Designing a nanobody against 6-carboxy-5,6,7,8-tetrahydropterin synthase

An aspartate sits between a leucine and a phenylalanine in a short loop of bacterial 6-carboxy-5,6,7,8-tetrahydropterin synthase. That loop and its neighbouring helices form our target site. Every structure and binding change here is computed, and none is measured.

The target: MYILKLKTGFSAAHQLTNAYDEKCNASIHGHNWKVLVEIKTEKLINNMVIDFKKIKEIIDELDHKNLNEVLDFEPTAELIAKYIYDKLVDFLLKNKKIEIIVTVWEADNASITYFE

The starting nanobody: QVQLVESGGGSVQAGGSLRLSCAASGNTSSIHAMGWFRQAPGKEREGVAALVRSDGSTYYADSVKGRFTVSLDNAKNTVYLQMNSLKPEDTALYYCAARLKISLAPLGDPEKYNYWGQGTQVTVSA

Here is the predicted structure of the unmutated complex.
């Protein structure tokens, strides 16, 4: 049994429409987002859990972007984590023996974890 | 604004092959994914194959896996659908489509595609 743990991140701006303060909702905010990808599997592909290049490709789609311009969904940490999770599931051929956990930090002190 | 023009449709006997082409023009740098969809008479439009430009990931409908291949020529802004081992049930009007944004919806979901071609007919006779 193997567990990959990969820390990565991206810099991106977003604007949310549901914040408590209308002024904050109207403003675009830049963040240094952190991402932790965890993959548990018994099976290796080319002696690896996953090629790290694939994870970097997913993250690079978000890096140096205004997330409202590139995403068709509200760019919350929750939905960004789900997107990254869904991309990893699609790549790994949906093997039922693979467990994937994605954690996203919008800020240093709080994170959202998505798994199924 | 993006324009999509399909070509390569036609008639072929079962077991044959066709290659569809879709040339994209206009603001092609805004395209996130391109896909092929089909609609047979009396049926709903369904996703066939799609490709994400940024990372090359692909989608195939179960009914076409192993027989169809989607590919992209970045220099020509052209996406291809190679269709091998064609069956009569592959008979349909085939559409090229482009999606501008990253979505939580599957790549085979036609409702998330922003631009559509006019369609090209594929007819497979027994």
């Amino acid at each position: 049994m193997y567990i990959l743990k990969l820390k990565t991140g991206f810099s991106a701006a977003h604007q949310l429409t549901n914040a408590y303060d209308e002024k904050c909702n109207a403003s675009i905010h830049g963040h240094n987002w952190k991402v932790l990808v965890e993959i548990k599997t018994e099976k290796l592909i080319n002696n690896m859990v996953i090629d790290f290049k694939k994870i970097k490709e997913i993250i690079d789609e978000l890096d140096h972007k205004n997330l409202n311009e590139v995403l068709d969904f509200e760019p919350t940490a929750e939905l960004i984590a789900k997107y990254i999770y869904d991309k990893l599931v699609d790549f790994l051929l949906k093997n039922k023996k693979i467990e994937i956990i994605v954690t996203v930090w919008e800020a240093d002190n709080a994170s959202i974890t998505y798994f199924e | 604004q993006v324009q999509l023009v399909e070509s390569g449709g036609g008639s072929v006997q079962a077991g044959g092959s066709l290659r569809l082409s879709c040339a994209a023009s206009g603001n092609t740098s805004s395209i996130h994914a391109m896909g092929w969809f089909r609609q047979a008479p009396g049926k709903e439009r369904e996703g066939v194959a799609a490709l994400v430009r940024s990372d090359g990931s692909t989608y195939y409908a179960d009914s076409v896996k192993g027989r169809f291949t989607v590919s992209l020529d970045n220099a020509k802004n052209t996406v291809y659908l190679q269709m091998n081992s064609l069956k009569p049930e592959d008979t349909a009007l085939y559409y090229c489509a482009a999606r501008l944004k990253i979505s939580l919806a599957p790549l085979g979901d036609p409702e998330k595609y922003n631009y559509w071609g006019q369609g090209t007919q594929v007819t497979v006779s027994a």

Numbering runs sequentially along each chain and follows no antibody scheme. The binder's CDR3 lies along the target loop at Asp72, while CDR1 and CDR2 face the helices. Each variant is made from, and compared with, the best design so far.

Problem. Binder Ile102 rests against target Glu61, Leu71 and Tyr83 and pairs its backbone with Val70 and Asp72. Binder Ser103 hydrogen-bonds to Asp72. Does I102V with S103K help or hurt?

Solution. It hurts predicted binding badly, and the starting design stays. No reliable pose emerges. A shorter nonpolar side chain and a much longer neighbour could each spoil the fit.

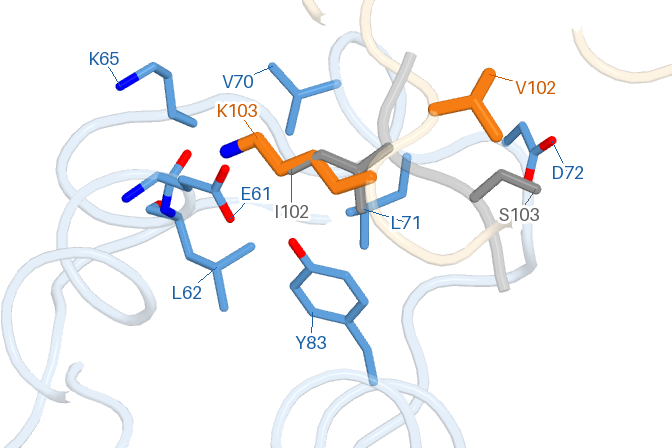
I102V and S103K overlaid on the earlier pose near target Leu71, Asp72 and Tyr83, with old side chains gray, new ones orange and target residues blue. These views use one predicted model apiece and draw its polar contacts as dashes; the text follows the consensus of the predictions, so the two can differ.

Problem. In CDR2, Val52 grazes target Glu61 and Lys87. Binder Asp55 forms salt bridges with target Lys54 and Lys87 but lies close to Glu57 and Glu61. Does V52L with D55L reduce affinity?

Solution. No, predicted affinity increases, and both replacements carry forward. Leu52 only brushes Lys87, while Leu55 settles against target Glu57, Ile58, Glu61, Lys87 and Phe91. Binder Ser54 and Lys101 lose hydrogen bonds. Nonpolar packing and relief from charge repulsion probably outweigh the losses, though neither replacement is tested alone.

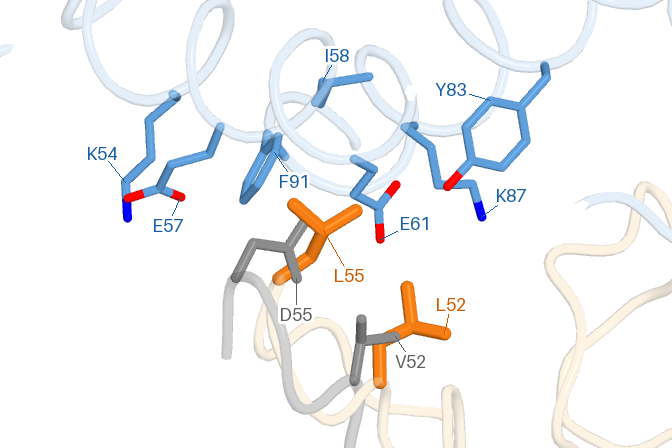
D55L and V52L with target Glu57, Ile58, Glu61, Lys87 and Phe91.

Problem. Ala105 in CDR3 has no lasting contact with the target. True or false: A105S would boost affinity.

Solution. False; predicted affinity falls sharply, and the variant is set aside. Ser105 finds no steady partner either. Elsewhere, binder Leu55 loses target Lys87 and binder Leu104 loses target Leu79, while binder Ser54 and Tyr59 gain hydrogen bonds. These mixed shifts do not explain so large a drop.

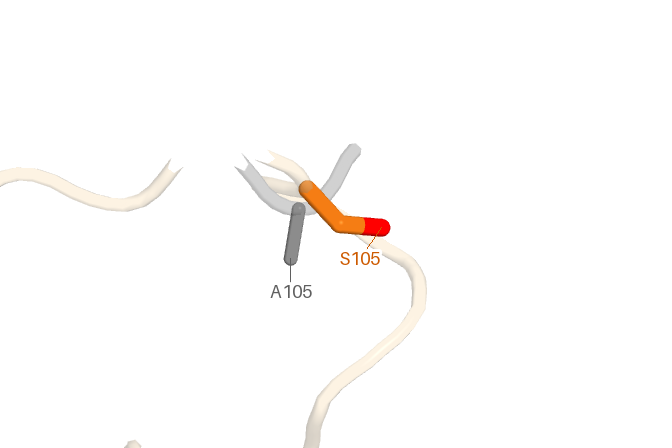
A105S, with no target residue near enough to draw.

Problem. Binder Ile102 now touches target Val70 as well as Glu61, Leu71 and Tyr83, and Lys112 in CDR3 just reaches target Asp72. True or false: I102G with K112I strengthens binding.

Solution. False; modelled binding gets far weaker, and neither is kept. The nanobody cannot be placed with confidence. Glycine removes the packing side chain and probably loosens the paired backbone, although losing the lysine's charge may also matter.

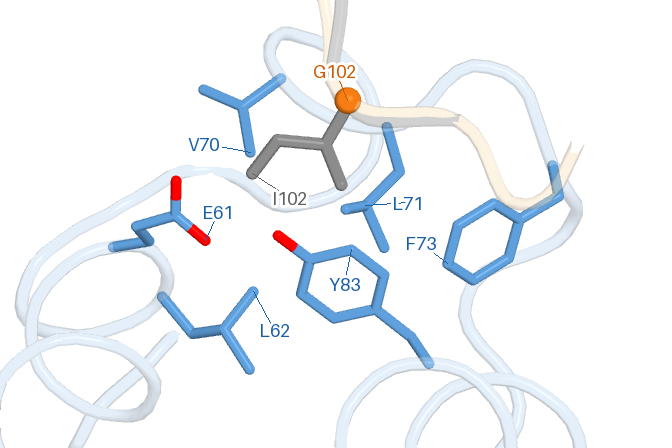
I102G overlaid on the earlier pose among target Glu61, Val70, Leu71 and Tyr83.

Problem. His32 in CDR1 hydrogen-bonds to target Glu61, and Ser57 in CDR2 now lies against target Asp90. What is the expected affinity change for H32K with S57H?

Solution. A decrease, so both are dropped. His57 touches target Lys87 and Asp90, but Lys32 makes no stable contact despite its complementary charge. The lost hydrogen bond may be the cost, or histidine may suit position 57 poorly.

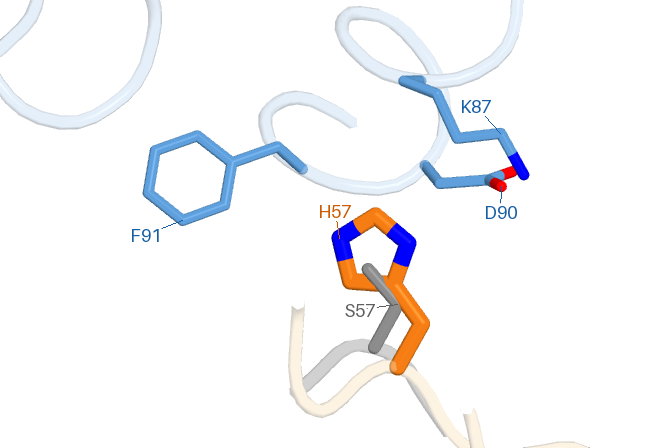
S57H beside target Lys87, Asp90 and Phe91.

Problem. Binder His32 still bonds to target Glu61, and binder Ile102 still nestles against target Leu71 and Tyr83. What verdict would you give H32Q with I102T?

Solution. Unfavourable; computed binding drops steeply, and neither stays. There is no trustworthy pose to inspect. Threonine branches like isoleucine but brings a hydroxyl into largely nonpolar surroundings, a plausible penalty that we cannot separate from the glutamine's effect.

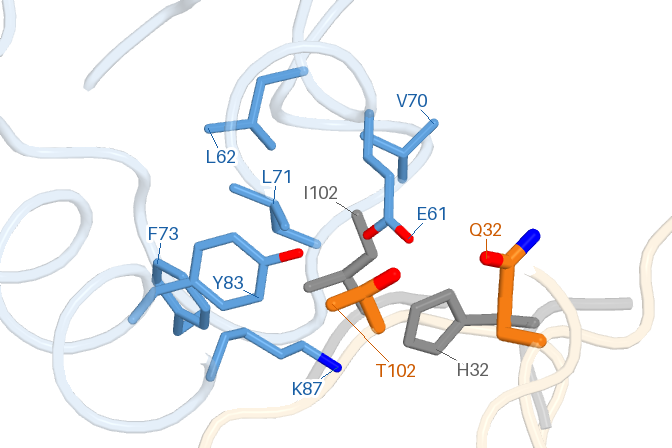
I102T and H32Q with target Glu61, Leu71, Tyr83 and Lys87.

Problem. Binder Ser103 bonds to target Asp72, while binder Leu104 lies among target Phe73, Leu79, Lys82 and Tyr83. Does S103T with L104Y help or hurt?

Solution. It hurts greatly in the prediction, and the pair is discarded. No dependable complex appears. Threonine keeps the hydroxyl but adds a methyl group, and tyrosine is bulkier than leucine, so crowding at either position is possible.

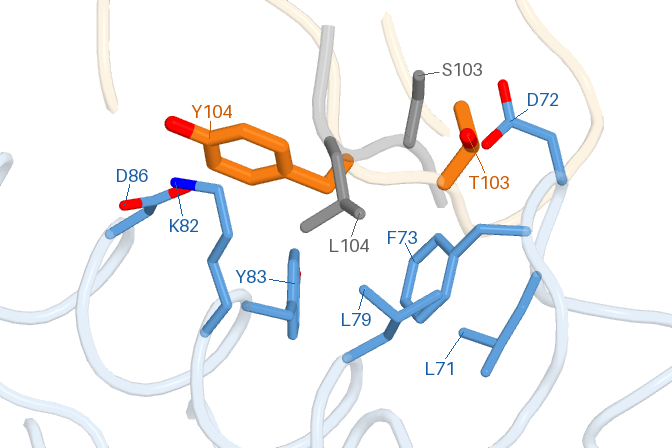
L104Y and S103T overlaid on the earlier pose near target Asp72, Phe73, Lys82 and Tyr83.

Problem. Binder Ile102 and Leu104 both touch target Tyr83, with Leu71 beside the former and Phe73 beside the latter. Does I102F with L104Q reduce affinity?

Solution. Yes, predicted affinity decreases greatly, so the old residues remain. The pose becomes uncertain. A rigid ring may not fit where isoleucine does, and a polar amide is probably a poor partner for the target's aromatic rings.

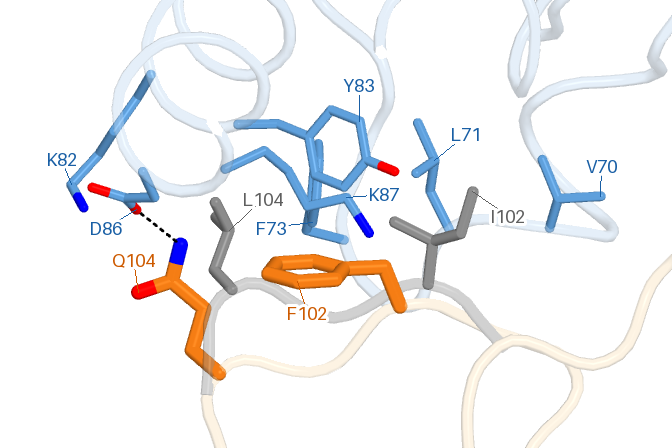
I102F and L104Q with target Leu71, Phe73, Lys82 and Tyr83.

Problem. Binder Ile102 meets target Val70 and Leu71, next to the bond from binder Ser103 to target Asp72. True or false: I102A with S103N would boost affinity.

Solution. False; computed affinity goes far down, and neither carries forward. The binder finds no convincing placement. Alanine presumably gives up much of the packing, while asparagine may be too long to reproduce the serine's hydrogen bond.

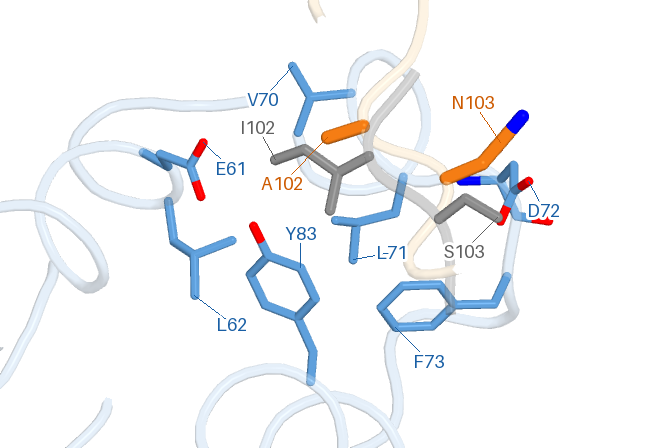
I102A and S103N overlaid on the earlier pose near target Val70, Leu71, Asp72 and Tyr83.

Problem. Binder Leu55 covers the target patch around Ile58 and Phe91, and binder Lys112 grazes target Asp72. True or false: L55G with K112R strengthens binding.

Solution. False; predicted binding is much weaker, and both are rejected. Arg112 makes a salt bridge with Asp72, but Gly55 holds no steady contact, and binder His32 and Ile102 both lose target Glu61. The new charge pair apparently cannot make up for the leucine's packing.

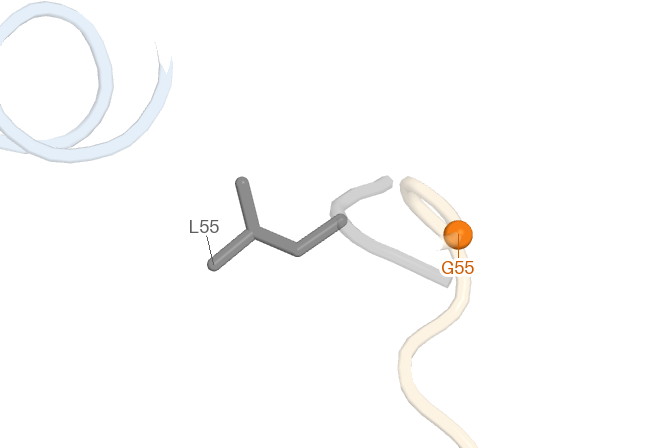
L55G, with the old binder overlaid on the new pose and no target residue close enough to draw.

Problem. Binder Ser57 rests against target Asp90. Does S57L help or hurt?

Solution. It helps predicted binding, and this variant becomes the best design so far. Leu57 keeps Asp90 and also reaches target Phe91, while binder Ser54 regains its hydrogen bond to target Glu61. The leucine likely extends the nonpolar contact that binder Leu55 already makes with Phe91.

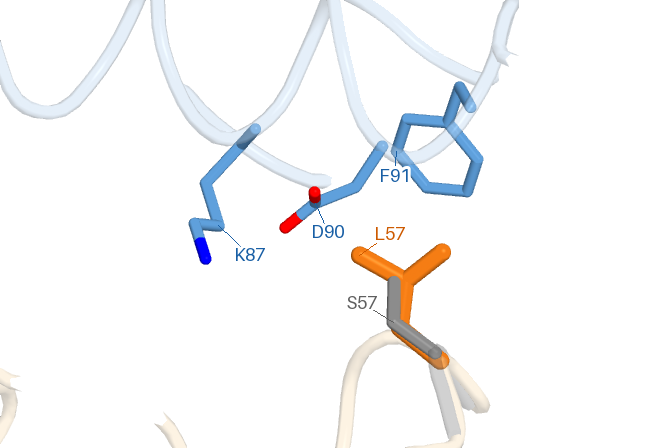
S57L beside target Lys87, Asp90 and Phe91.

Problem. Binder Ser103 hydrogen-bonds to the target's negatively charged Asp72. Does S103K alone reduce affinity?

Solution. Yes, modelled affinity decreases sharply, and serine stays. No reliable pose survives. A lysine beside an aspartate might suggest a salt bridge, but with the backbones paired so closely there is probably room only for a short side chain.

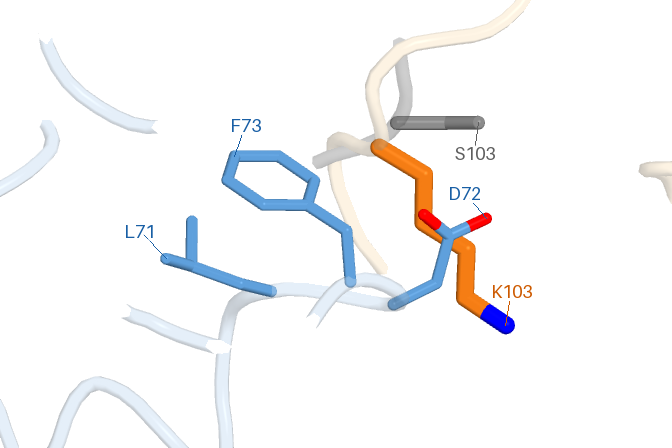
S103K overlaid on the earlier pose beside target Leu71, Asp72 and Phe73.

Problem. Binder Ile102 sits among target Glu61, Val70, Leu71 and Tyr83. True or false: I102F alone would boost affinity.

Solution. False; predicted affinity falls a long way, and isoleucine stays. The placement is again doubtful. Both side chains are hydrophobic, so this isolated replacement suggests that size and shape matter here too.

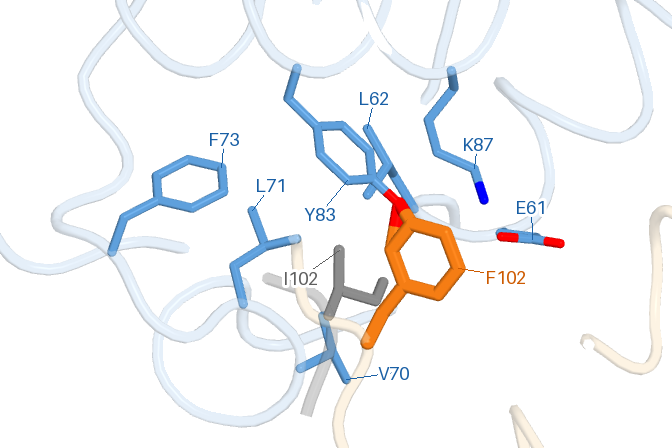
I102F among target Glu61, Val70, Leu71 and Tyr83.

Problem. Binder Leu57 touches target Asp90 and Phe91, and binder Ser103 bonds to target Asp72. True or false: L57V with S103R strengthens binding.

Solution. False; computed binding gets much weaker, and neither is retained. No clear bound arrangement emerges. Arginine probably meets the same difficulty as lysine at 103, and the valine's share is unknown.

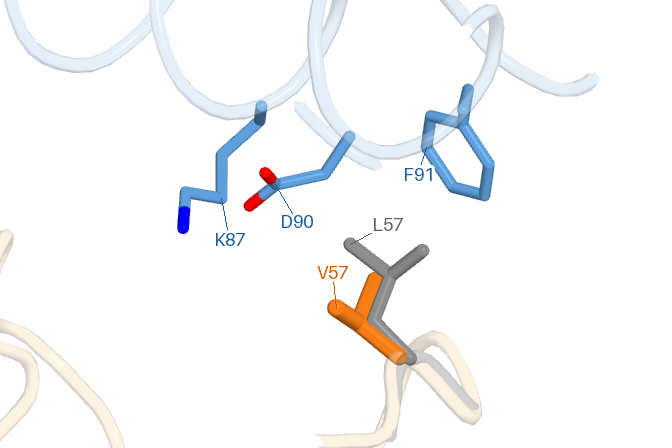
L57V overlaid on the earlier pose near target Lys87, Asp90 and Phe91.

Problem. Neither Ala105 nor Asn114, both in CDR3, keeps steady contact with the target. What is the expected affinity change for A105S with N114S?

Solution. An increase, and both carry forward. Neither serine engages the target consistently. Tyr59 in CDR2, however, gains hydrogen bonds to target Lys87 and Asp90, while binder His32 and Ser54 lose theirs to target Glu61. A small shift in how the binder sits may be responsible. The contacts do not explain why A105S fares so differently here, since both N114S and Leu57 distinguish this variant from the earlier one.

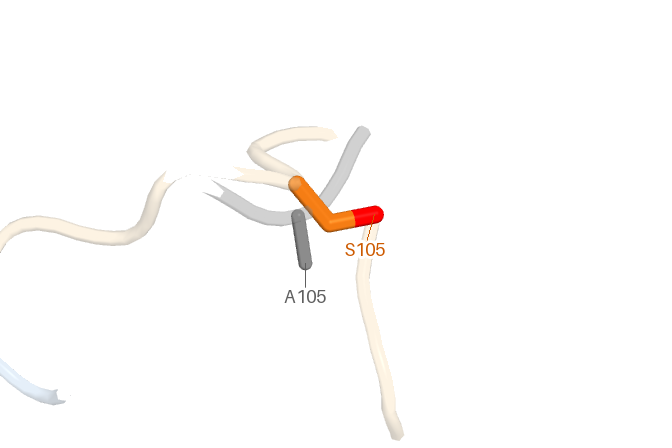
A105S, with no target residue within drawing distance.

Problem. Binder Tyr59 bonds to target Lys87 and Asp90, and binder Leu104 now leans on target Phe73 and Tyr83. What verdict would you give Y59S with L104G?

Solution. Unfavourable; predicted binding goes down heavily, and both are dropped. No credible pose remains. Serine probably lacks the tyrosine's reach, and glycine offers the aromatic rings no side chain, so either could be responsible.

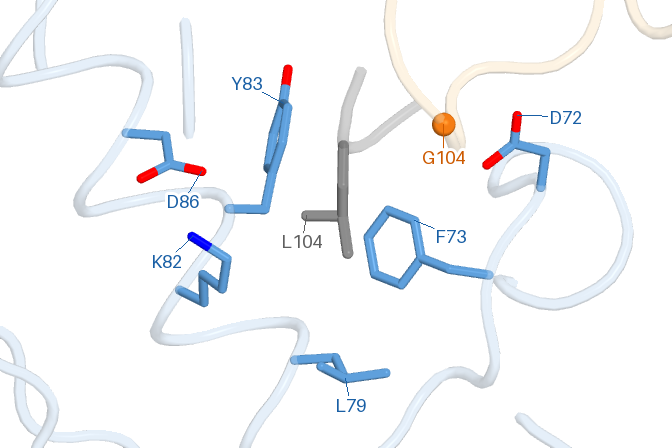
L104G overlaid on the earlier pose near target Phe73, Leu79, Lys82 and Tyr83.

The best design overall carries V52L, D55L, S57L, A105S and N114S. It is predicted to bind far better than the start, with a confidently modelled interface.

Its sequence: QVQLVESGGGSVQAGGSLRLSCAASGNTSSIHAMGWFRQAPGKEREGVAALLRSLGLTYYADSVKGRFTVSLDNAKNTVYLQMNSLKPEDTALYYCAARLKISLSPLGDPEKYSYWGQGTQVTVSA

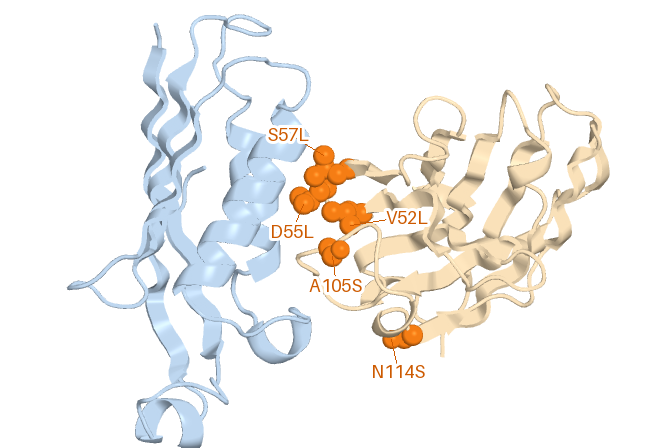
The whole final complex, with the target pale blue, the binder pale orange and side chains that differ from the start as orange spheres.

What does this target want from a binder? Along its loop, the predictions favour keeping the binder's stretch from Lys101 to Leu104. Lys101, never varied here, bonds to the backbone of target Asn68. Ile102 pairs backbones with the target and fits a branched nonpolar side chain against Leu71 and Tyr83. Ser103 offers target Asp72 a small hydrogen-bonding partner, and Leu104 covers target Phe73 and Tyr83. The evidence is most direct against phenylalanine at 102 and lysine at 103. Every other replacement from 102 to 104 also fares badly, but always alongside a second change.

On the helices, the predictions favour leucines at binder positions 55 and 57, both reaching target Phe91, with binder Tyr59 bonding to target Lys87 and Asp90. They argue against stripping away this nonpolar packing, and against adding a positive charge merely because an acidic target residue lies nearby.